Notebook: a helical minibinder against archaeal ribosomal protein eL30

The target is eL30 from Archaea, a protein of the large ribosomal subunit; the chain used here may be one domain of it. Every structure and every binding outcome below comes from computation, and none has been measured at the bench.

Target sequence: MNREDIRKELKKILNTGKVYYGVKQARKAIDRGEAKLIIVADNCPEKEEVQNWNIPKIMFDGDGIELGALCGKPFNVSVLTIVDEGEGRLLRMVK

The binder is an 83-residue helical minibinder. The first template is the starting design, and each trial edits the best design so far.

Starting binder sequence: SLSPREYFLASLAEAREEKREAKENPEERDQKLDMVSLILRAMADVIRREKTPEMVRLAREVIEEMVEPELAEALRVLREAIA

Predicted structure:
């Protein structure tokens, strides 16, 4: 799976699905059983905690500013939580 | 790409919009206030990197404007950045 495929499917998810931004919302989504997939920026400060989560993960090839920009946000996004893929098919690409 | 000033101002505008939407959409309040918290921390990061009188003034306005229990930690971080 290459970075262009990840970016393409992620844009579909952002347009047709449901996501949460940040580690705090990721923790809550995991606790509620809503989290399907986690996208992790390469400079995520909480990498150790995130690695211990029992949720499929994709390491984004870019920092949190780049991931934020992909999401149309003017701020750093260290973790993006996929709750509903909508028309995206990114989870199947992980495993 | 945005200059640090442009990035700060865009972040401020988004924080204000998300806070307004949190009031208007009670079912999404938690997510939207957490988004505001993320934005406030991003603004603090810009100030730590390139502190200007304009950013300090705008940050003080935000600190007085966004008095919510859920934002207390992010506002403390912002207050420390402008100290």
């Amino acid at each position: 799976m290459n970075r262009e495929d990840i970016r393409k499917e992620l844009k579909k998810i952002l347009n047709t699905g449901k996501v949460y931004y940040g580690v705090k919302q990721a923790r809550k989504a995991i606790d509620r059983g809503e989290a399907k997939l986690i996208i992790v920026a390469d400079n995520c400060p909480e990498k150790e905690e995130v690695q211990n989560w029992n949720i499929p993960k994709i390491m984004f090839d870019g920092d949190g500013i780049e991931l934020g920009a992909l999401c149309g946000k003017p701020f750093n996004v260290s973790v993006l939580t996929i709750v509903d893929e909508g028309e995206g098919r990114l989870l199947r690409m992980v495993k | 790409s945005l200059s640090p000033r442009e990035y700060f101002l865009a972040s401020l505008a988004e924080a204000r919009e998300e806070k307004r939407e949190a009031k208007e959409n009670p079912e999404e309040r938690d997510q939207k206030l957490d988004m505001v918290s993320l934005i406030l921390r991003a603004m603090a990061d810009v100030i730590r990197r390139e502190k200007t009188p304009e950013m300090v003034r705008l940050a003080r306005e935000v600190i007085e404007e966004m008095v919510e229990p859920e934002l207390a930690e992010a506002l403390r971080v912002l207050r420390e950045a402008i100290a």

The site on the target has two parts. One is the strand residues V19, Y20 and Y21, with G22 beside them and the helix residues K24, Q25 and K28 close by. The other is the loop from K73 to V77, which carries P74 and F75; I65 also belongs to the site. The surface is therefore a mix of aromatic rings, a proline, exposed backbone and several positive lysines. The binder meets it with two helices. On helix 1, Y7 and S11 H-bond to the loop backbone, and E14 forms a salt bridge with K73. On helix 2, D30 pairs with K28 and D34 with K24, Q31 lies against Y20, and M35, L38 and I39 cover Y21, G22 and F75.

Trial 1. The edit is L38→M, on helix 2 of the binder. In the template, L38 rests against the target's Y21 and G22. The edited design ranks better and becomes the template. M38 keeps its contact with Y21 and exchanges G22 for F75, while binder D34 loses its salt bridge with target K24. Methionine's longer, flexible side chain probably suits a place between two aromatic residues, and that seems to outweigh the lost charge pair.

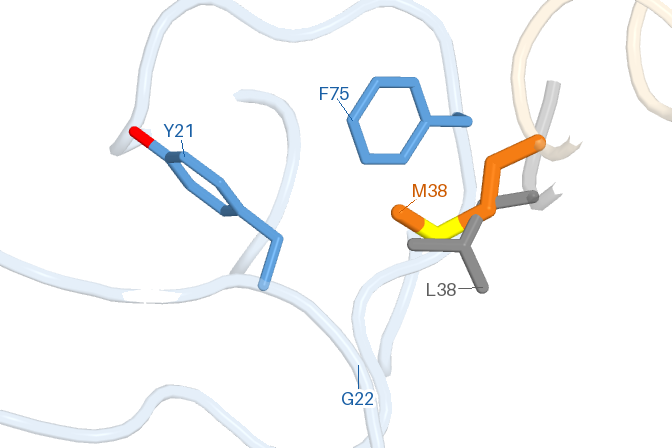
Close-up of L38→M with target residues Y21, G22 and F75; the old side chain is gray, the new one orange and the target blue. Dashes in these pictures mark polar contacts in a single prediction; a bond that most other predictions lack is treated as absent in the text.

Trial 2. The edits are Y7→F/E18→D, both on helix 1. Y7 sits against target P74 and H-bonds to its backbone; E18 makes only a marginal contact with K73. Predicted binding is essentially unchanged, so the template stays. F7 still covers P74 but has no hydroxyl to H-bond with, D18 has no lasting contact, and binder A42 moves off F75. The likely reading is that the flat ring on the proline matters more here than the hydroxyl.

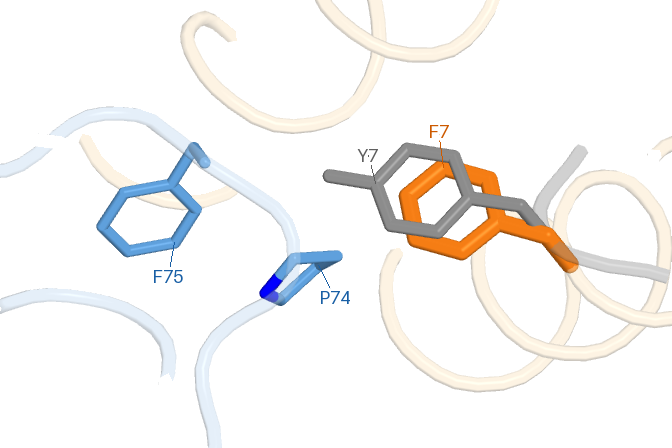
Close-up of Y7→F with target residues P74 and F75.

Trial 3. The edits are Y7→F/E14→R. Y7 has the same contacts with P74 as before, and E14 forms a salt bridge with target K73 while also lying on P74. The result is level with the template, which is kept. F7 holds on to P74, but R14 now places a positive charge close to the positive K73. That should be unfavorable, so the even result suggests that the E14–K73 pair contributes little in the model.

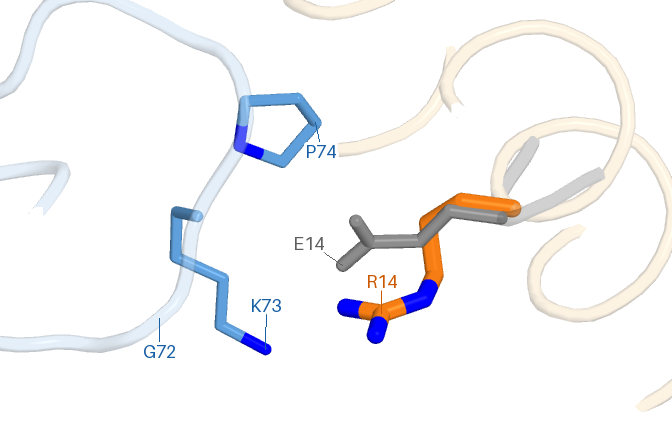
Close-up of E14→R with target residues G72, K73 and P74.

Trial 4. The edits are K19→Y/E64→R, on helix 1 and helix 3. Neither old residue has a steady contact with the target. The model sees no real difference in binding, and the template does not change. Y19 and R64 make no steady contacts either. Elsewhere, binder E27 gains a contact with target R32, while Y7 loses its H-bond to the P74 backbone and E14 its salt bridge with K73. These shifts appear to cost little overall, in keeping with the two trials before.

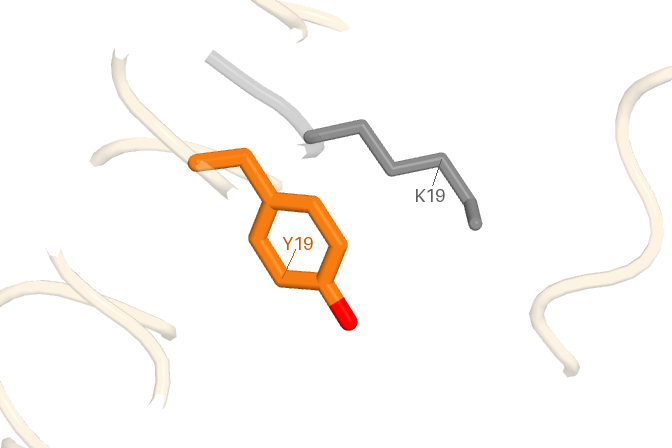
Close-up of K19→Y, with the old binder laid onto the new pose; no target residue is close enough to be drawn.

Trial 5. The edits are Y7→W/M38→P. Y7 covers P74 and H-bonds to its backbone from helix 1; M38 lies against Y21 and F75 from the middle of helix 2. This design ranks far worse, and the template is retained. The model no longer settles on a trustworthy placement for the binder, so there are no new contacts to read. Proline is a poor fit inside a helix, which makes P38 a likely cause, but the trial does not separate it from W7.

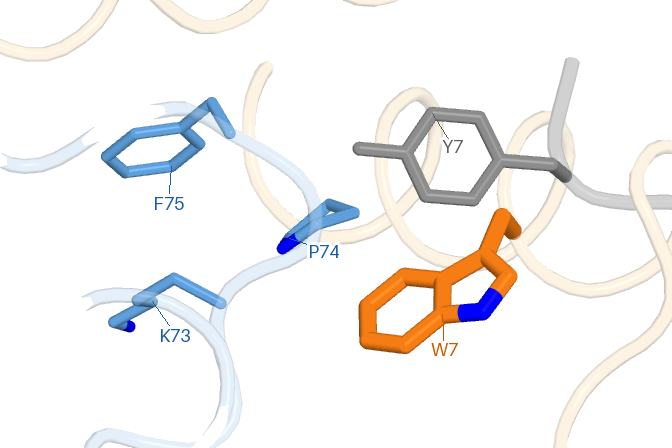
Close-up of Y7→W with target residues K73, P74 and F75.

Trial 6. The edits are L2→M/E18→L. L2 is in the loop ahead of helix 1 and does not contact the target; E18 only grazes K73. The pair scores above the template and replaces it. Neither M2 nor L18 makes a steady contact with the target, so the interface does not explain the gain. Which of the two edits is responsible also stays open.

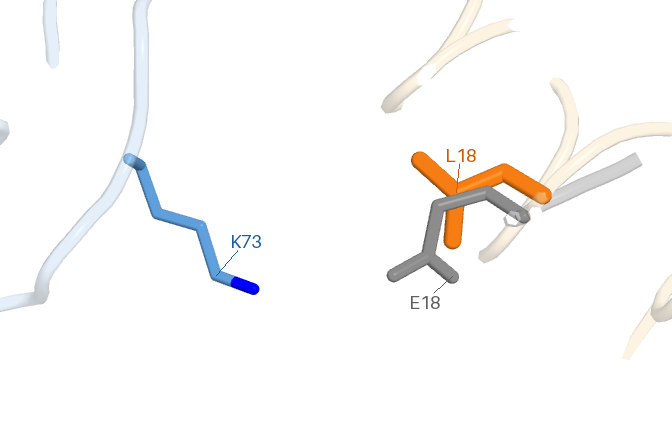
Close-up of E18→L with target residue K73.

Trial 7. The single edit is Y7→L. Y7 again lies on P74 and H-bonds to its backbone. The modelled interaction is neither clearly stronger nor clearly weaker, and the template stands. L7 still covers P74 but makes no H-bond. Position 7 therefore seems to need a greasy side chain on the proline, and not necessarily an aromatic one.

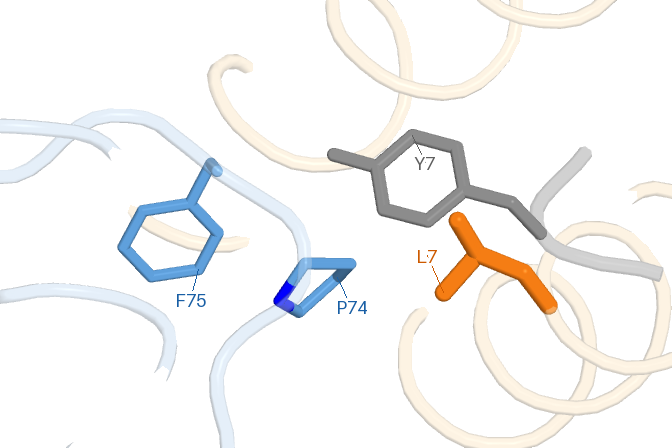
Close-up of Y7→L with target residues P74 and F75.

Trial 8. The edits are M38→L/R76→E. M38 spans Y21 and F75, while R76, on helix 4, is away from the target. The edited design is less likely to bind, by the model, and is not carried forward. L38 keeps F75 but loses Y21, and E76 is as free of the target as R76 was. The lost contact with Y21 is a plausible reason and agrees with trial 1, though R76→E could also have played a part.

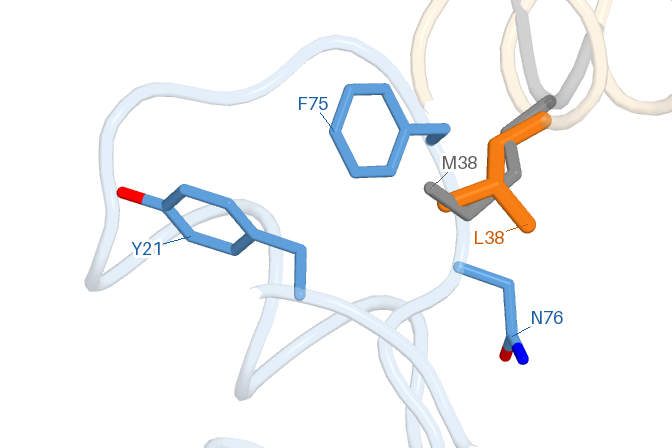
Close-up of M38→L with target residues Y21, F75 and N76.

Trial 9. The edits are Q31→H/E50→R. Q31 lies against Y20 from helix 2, and E50 sits in a loop with no target contact. Predicted binding is improved, and this design becomes the template. H31 touches Y20, Y21 and Q25 and H-bonds to the backbone of Y21; R50 remains without a contact. A ring that is both aromatic and polar probably suits this tyrosine-rich edge with its exposed backbone, although a share for E50→R cannot be excluded.

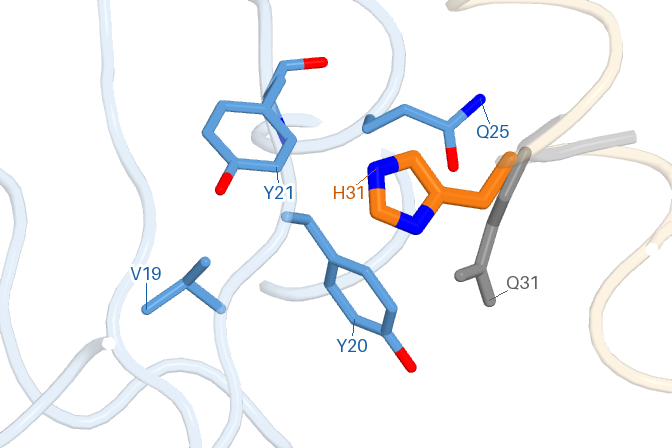
Close-up of Q31→H with target residues V19, Y20, Y21 and Q25.

Trial 10. The edits are Y7→F/E14→V. Y7 covers P74 and H-bonds to its backbone; E14 pairs with K73 and lies on P74. The outcome is a near tie, and the template is unchanged. F7 stays on P74, while V14 has no steady contact at all. Once more, losing both the H-bond and the salt bridge hardly registers in the prediction.

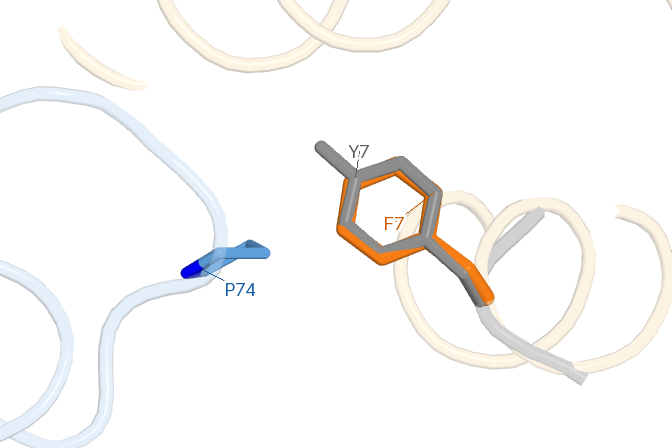
Close-up of Y7→F with target residue P74.

Trial 11. The edits are D34→H/M35→W, neighbors on helix 2. D34 H-bonds to target Q25 and lies against it; M35 touches Y21, K73 and F75. The design falls far below the template, which is kept. No reliable pose comes back, so the new contacts cannot be described. The bulk of W35 or the loss of D34's negative charge near the lysines might be to blame, and the trial cannot tell which.

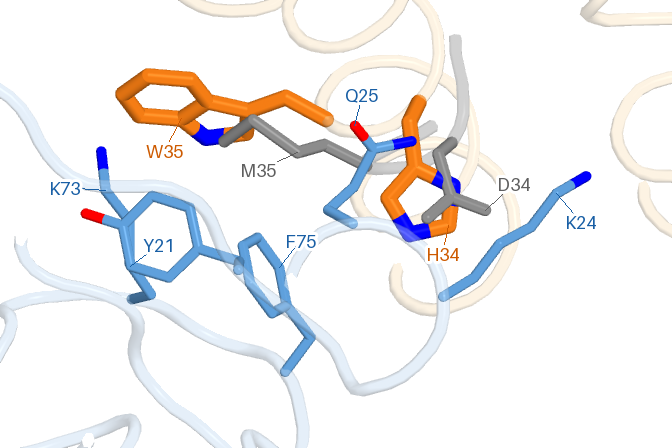
Close-up of M35→W/D34→H with target residues Y21, K24, Q25, K73 and F75.

Trial 12. The single edit is H31→W. H31 touches Y20, Y21 and Q25 and H-bonds to the backbone of Y21. The modelled interaction gets weaker, and H31 stays in the template. W31 still lies on Y20 and Q25 but gives up Y21, both the packing and the H-bond. Aromatic surface alone is evidently not enough here; the likely loss is the polar contact, which the larger ring does not replace.

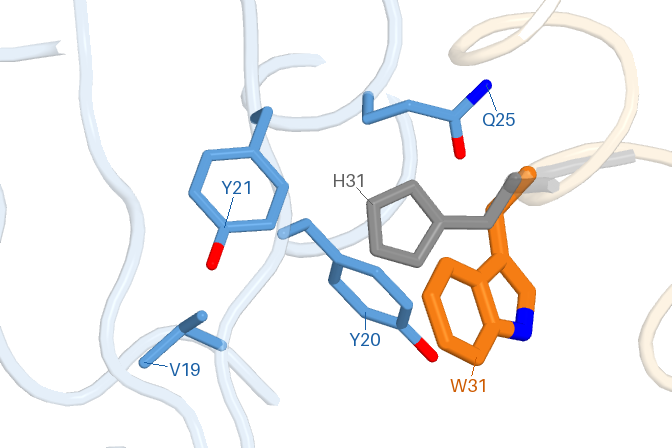
Close-up of H31→W with target residues V19, Y20, Y21 and Q25.

Trial 13. The single edit is E14→A. E14 forms the salt bridge with K73 and lies on P74. There is no meaningful change in rank, and the template holds. A14 makes no steady contact. With nothing else edited, this is the cleanest sign that the model gives the E14–K73 pair little weight, perhaps because the pair is exposed to water.

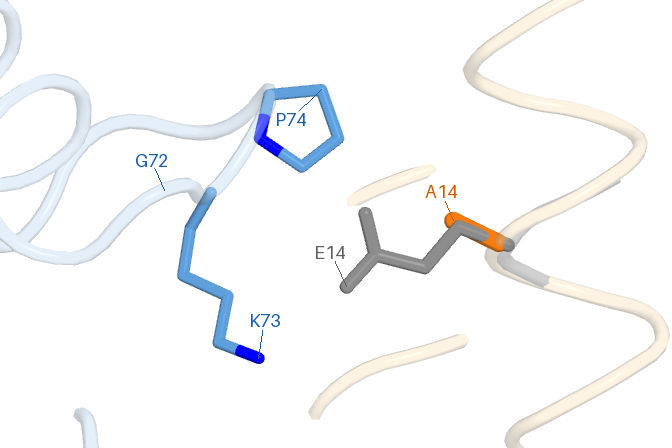
Close-up of E14→A with target residues G72, K73 and P74.

Trial 14. The edits are M35→Q/I39→A, both on helix 2. M35 touches Y21, K73 and F75, and I39 lies on P74 and F75. The design ranks far better and becomes the template. Q35 keeps Y21 and F75 and H-bonds to K73, while A39 only just reaches F75. On helix 1, Y7 now H-bonds to the backbone of F75, S11 to that of P74, and A10 touches P74. Perhaps the smaller A39 gives the loop room to meet helix 1 while Q35 satisfies the lysine, but the gain belongs to the pair.

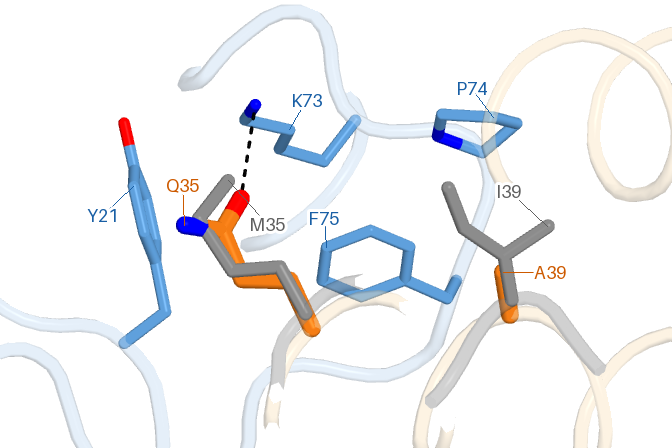
Close-up of M35→Q/I39→A with target residues Y21, K73, P74 and F75.

Trial 15. The edits are A10→I/D30→N. A10 touches P74 from helix 1; D30, on helix 2, H-bonds to Q25 and forms a salt bridge with K28. Predicted binding is sharply reduced, and the template remains. I10 still lies on P74, but N30, without a charge, hardly contacts Q25 and no longer pairs with K28. The H-bonds from Y7 and S11 to the loop backbone are lost too, although D34 gains a salt bridge with K24 and A39 a firmer contact with F75. The missing charge at 30 and the extra bulk at 10 are both plausible causes.

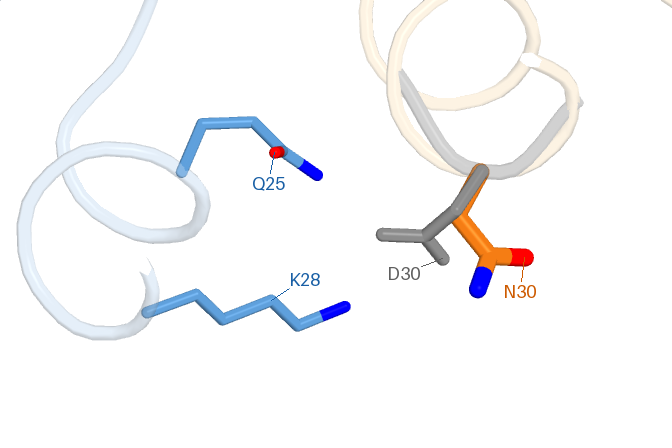
Close-up of D30→N with target residues Q25 and K28.

Trial 16. The edits are D34→N/Q35→V. D34 H-bonds to Q25 and lies against it; Q35 touches Y21 and F75 and H-bonds to K73. This version ranks far worse and is set aside. N34 stays on Q25 and H-bonds to the backbone of Y21, while V35 keeps Y21 and F75 but cannot H-bond to K73. H31 loses its H-bond to Y21 and its packing on Y21 and Q25. The losses around H31 and K73 probably matter most, and they cannot be assigned to one edit.

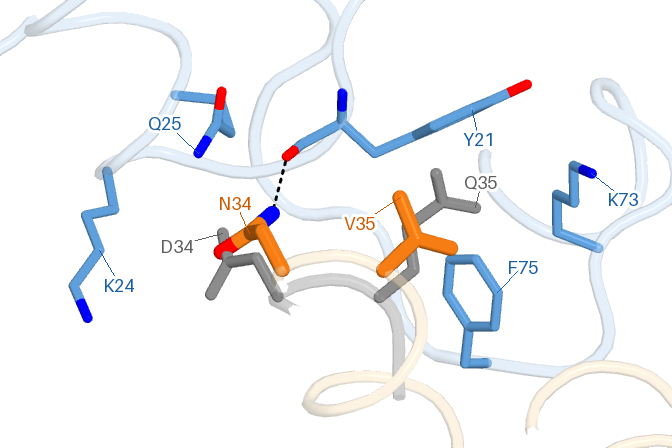
Close-up of Q35→V/D34→N with target residues Y21, K24, Q25, K73 and F75.

Trial 17. The edits are S11→H/A39→L. S11 H-bonds to the backbone of P74, and A39 barely reaches F75. The result scores far below the template, which is kept. H11 retains the H-bond and adds packing on P74, L39 covers P74 and F75, and D34 gains a salt bridge with K24. Yet Y7 loses both P74 and its H-bond to the F75 backbone, and A10 loses P74. More side-chain contact at 11 and 39 does not help; the added bulk may push the rest of helix 1 off the loop.

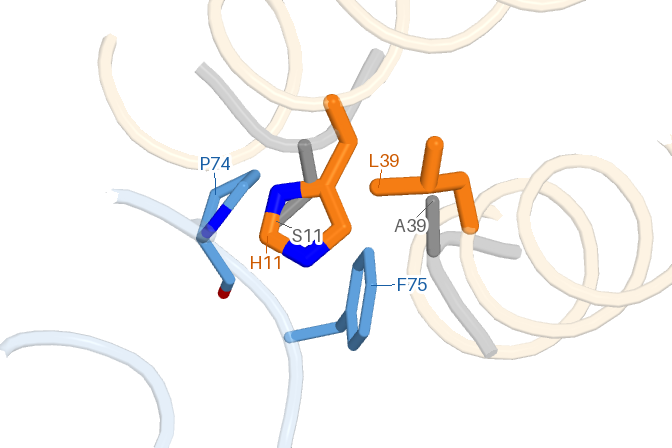
Close-up of S11→H/A39→L with target residues P74 and F75.

The best design overall is the template set in trial 14. It differs from the starting design by L2→M, E18→L, Q31→H, M35→Q, L38→M, I39→A and E50→R, and by the model it ranks far better than that start.

Final binder sequence: SMSPREYFLASLAEARELKREAKENPEERDHKLDQVSMALRAMADVIRRRKTPEMVRLAREVIEEMVEPELAEALRVLREAIA

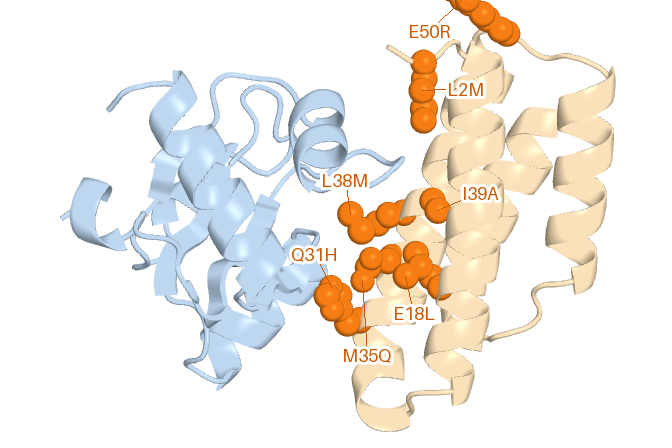
The whole final complex, with the target pale blue, the binder pale orange and the side chains that differ from the start shown as orange spheres.

What this target wants from a binder, as far as the predictions go, is a close fit to two surfaces. Against the P74–F75 loop, the model favors helix 1 with a greasy residue at 7, where Y, F and L rank about alike, and small residues at 10 and 11. The one trial with a larger residue at 10 and the one with a larger residue at 11 both rank far worse, though each carried a second edit. Position 14 is tolerant: E, A, V and R come out nearly even, so a salt bridge with K73 from there is optional. Those comparisons at 7 and 14 predate the edits at 35 and 39 and may not hold as firmly afterwards.

Helix 2 carries the more sensitive positions. At 38, a flexible methionine reaching both Y21 and F75 is favored over leucine. At 31, histidine, which combines a ring with an H-bond to the Y21 backbone, is favored over tryptophan. At 35, the predictions favor glutamine, able to touch the aromatic residues and H-bond to K73, and at 39 a small alanine, though these two arrived together. Keeping the acids at 30 and 34, near K28, K24 and Q25, looks prudent, since every trial that replaced one fell far behind, always alongside another edit.

The predictions advise against proline within helix 2, against bulk at 39, and against judging an edit by its own new contacts alone. Trial 17 gains packing where it is edited and loses it along helix 1, whereas trial 14 trims a side chain and the loop is held better. The gain in trial 6, from residues with no steady target contact, is a reminder that the interface does not account for everything.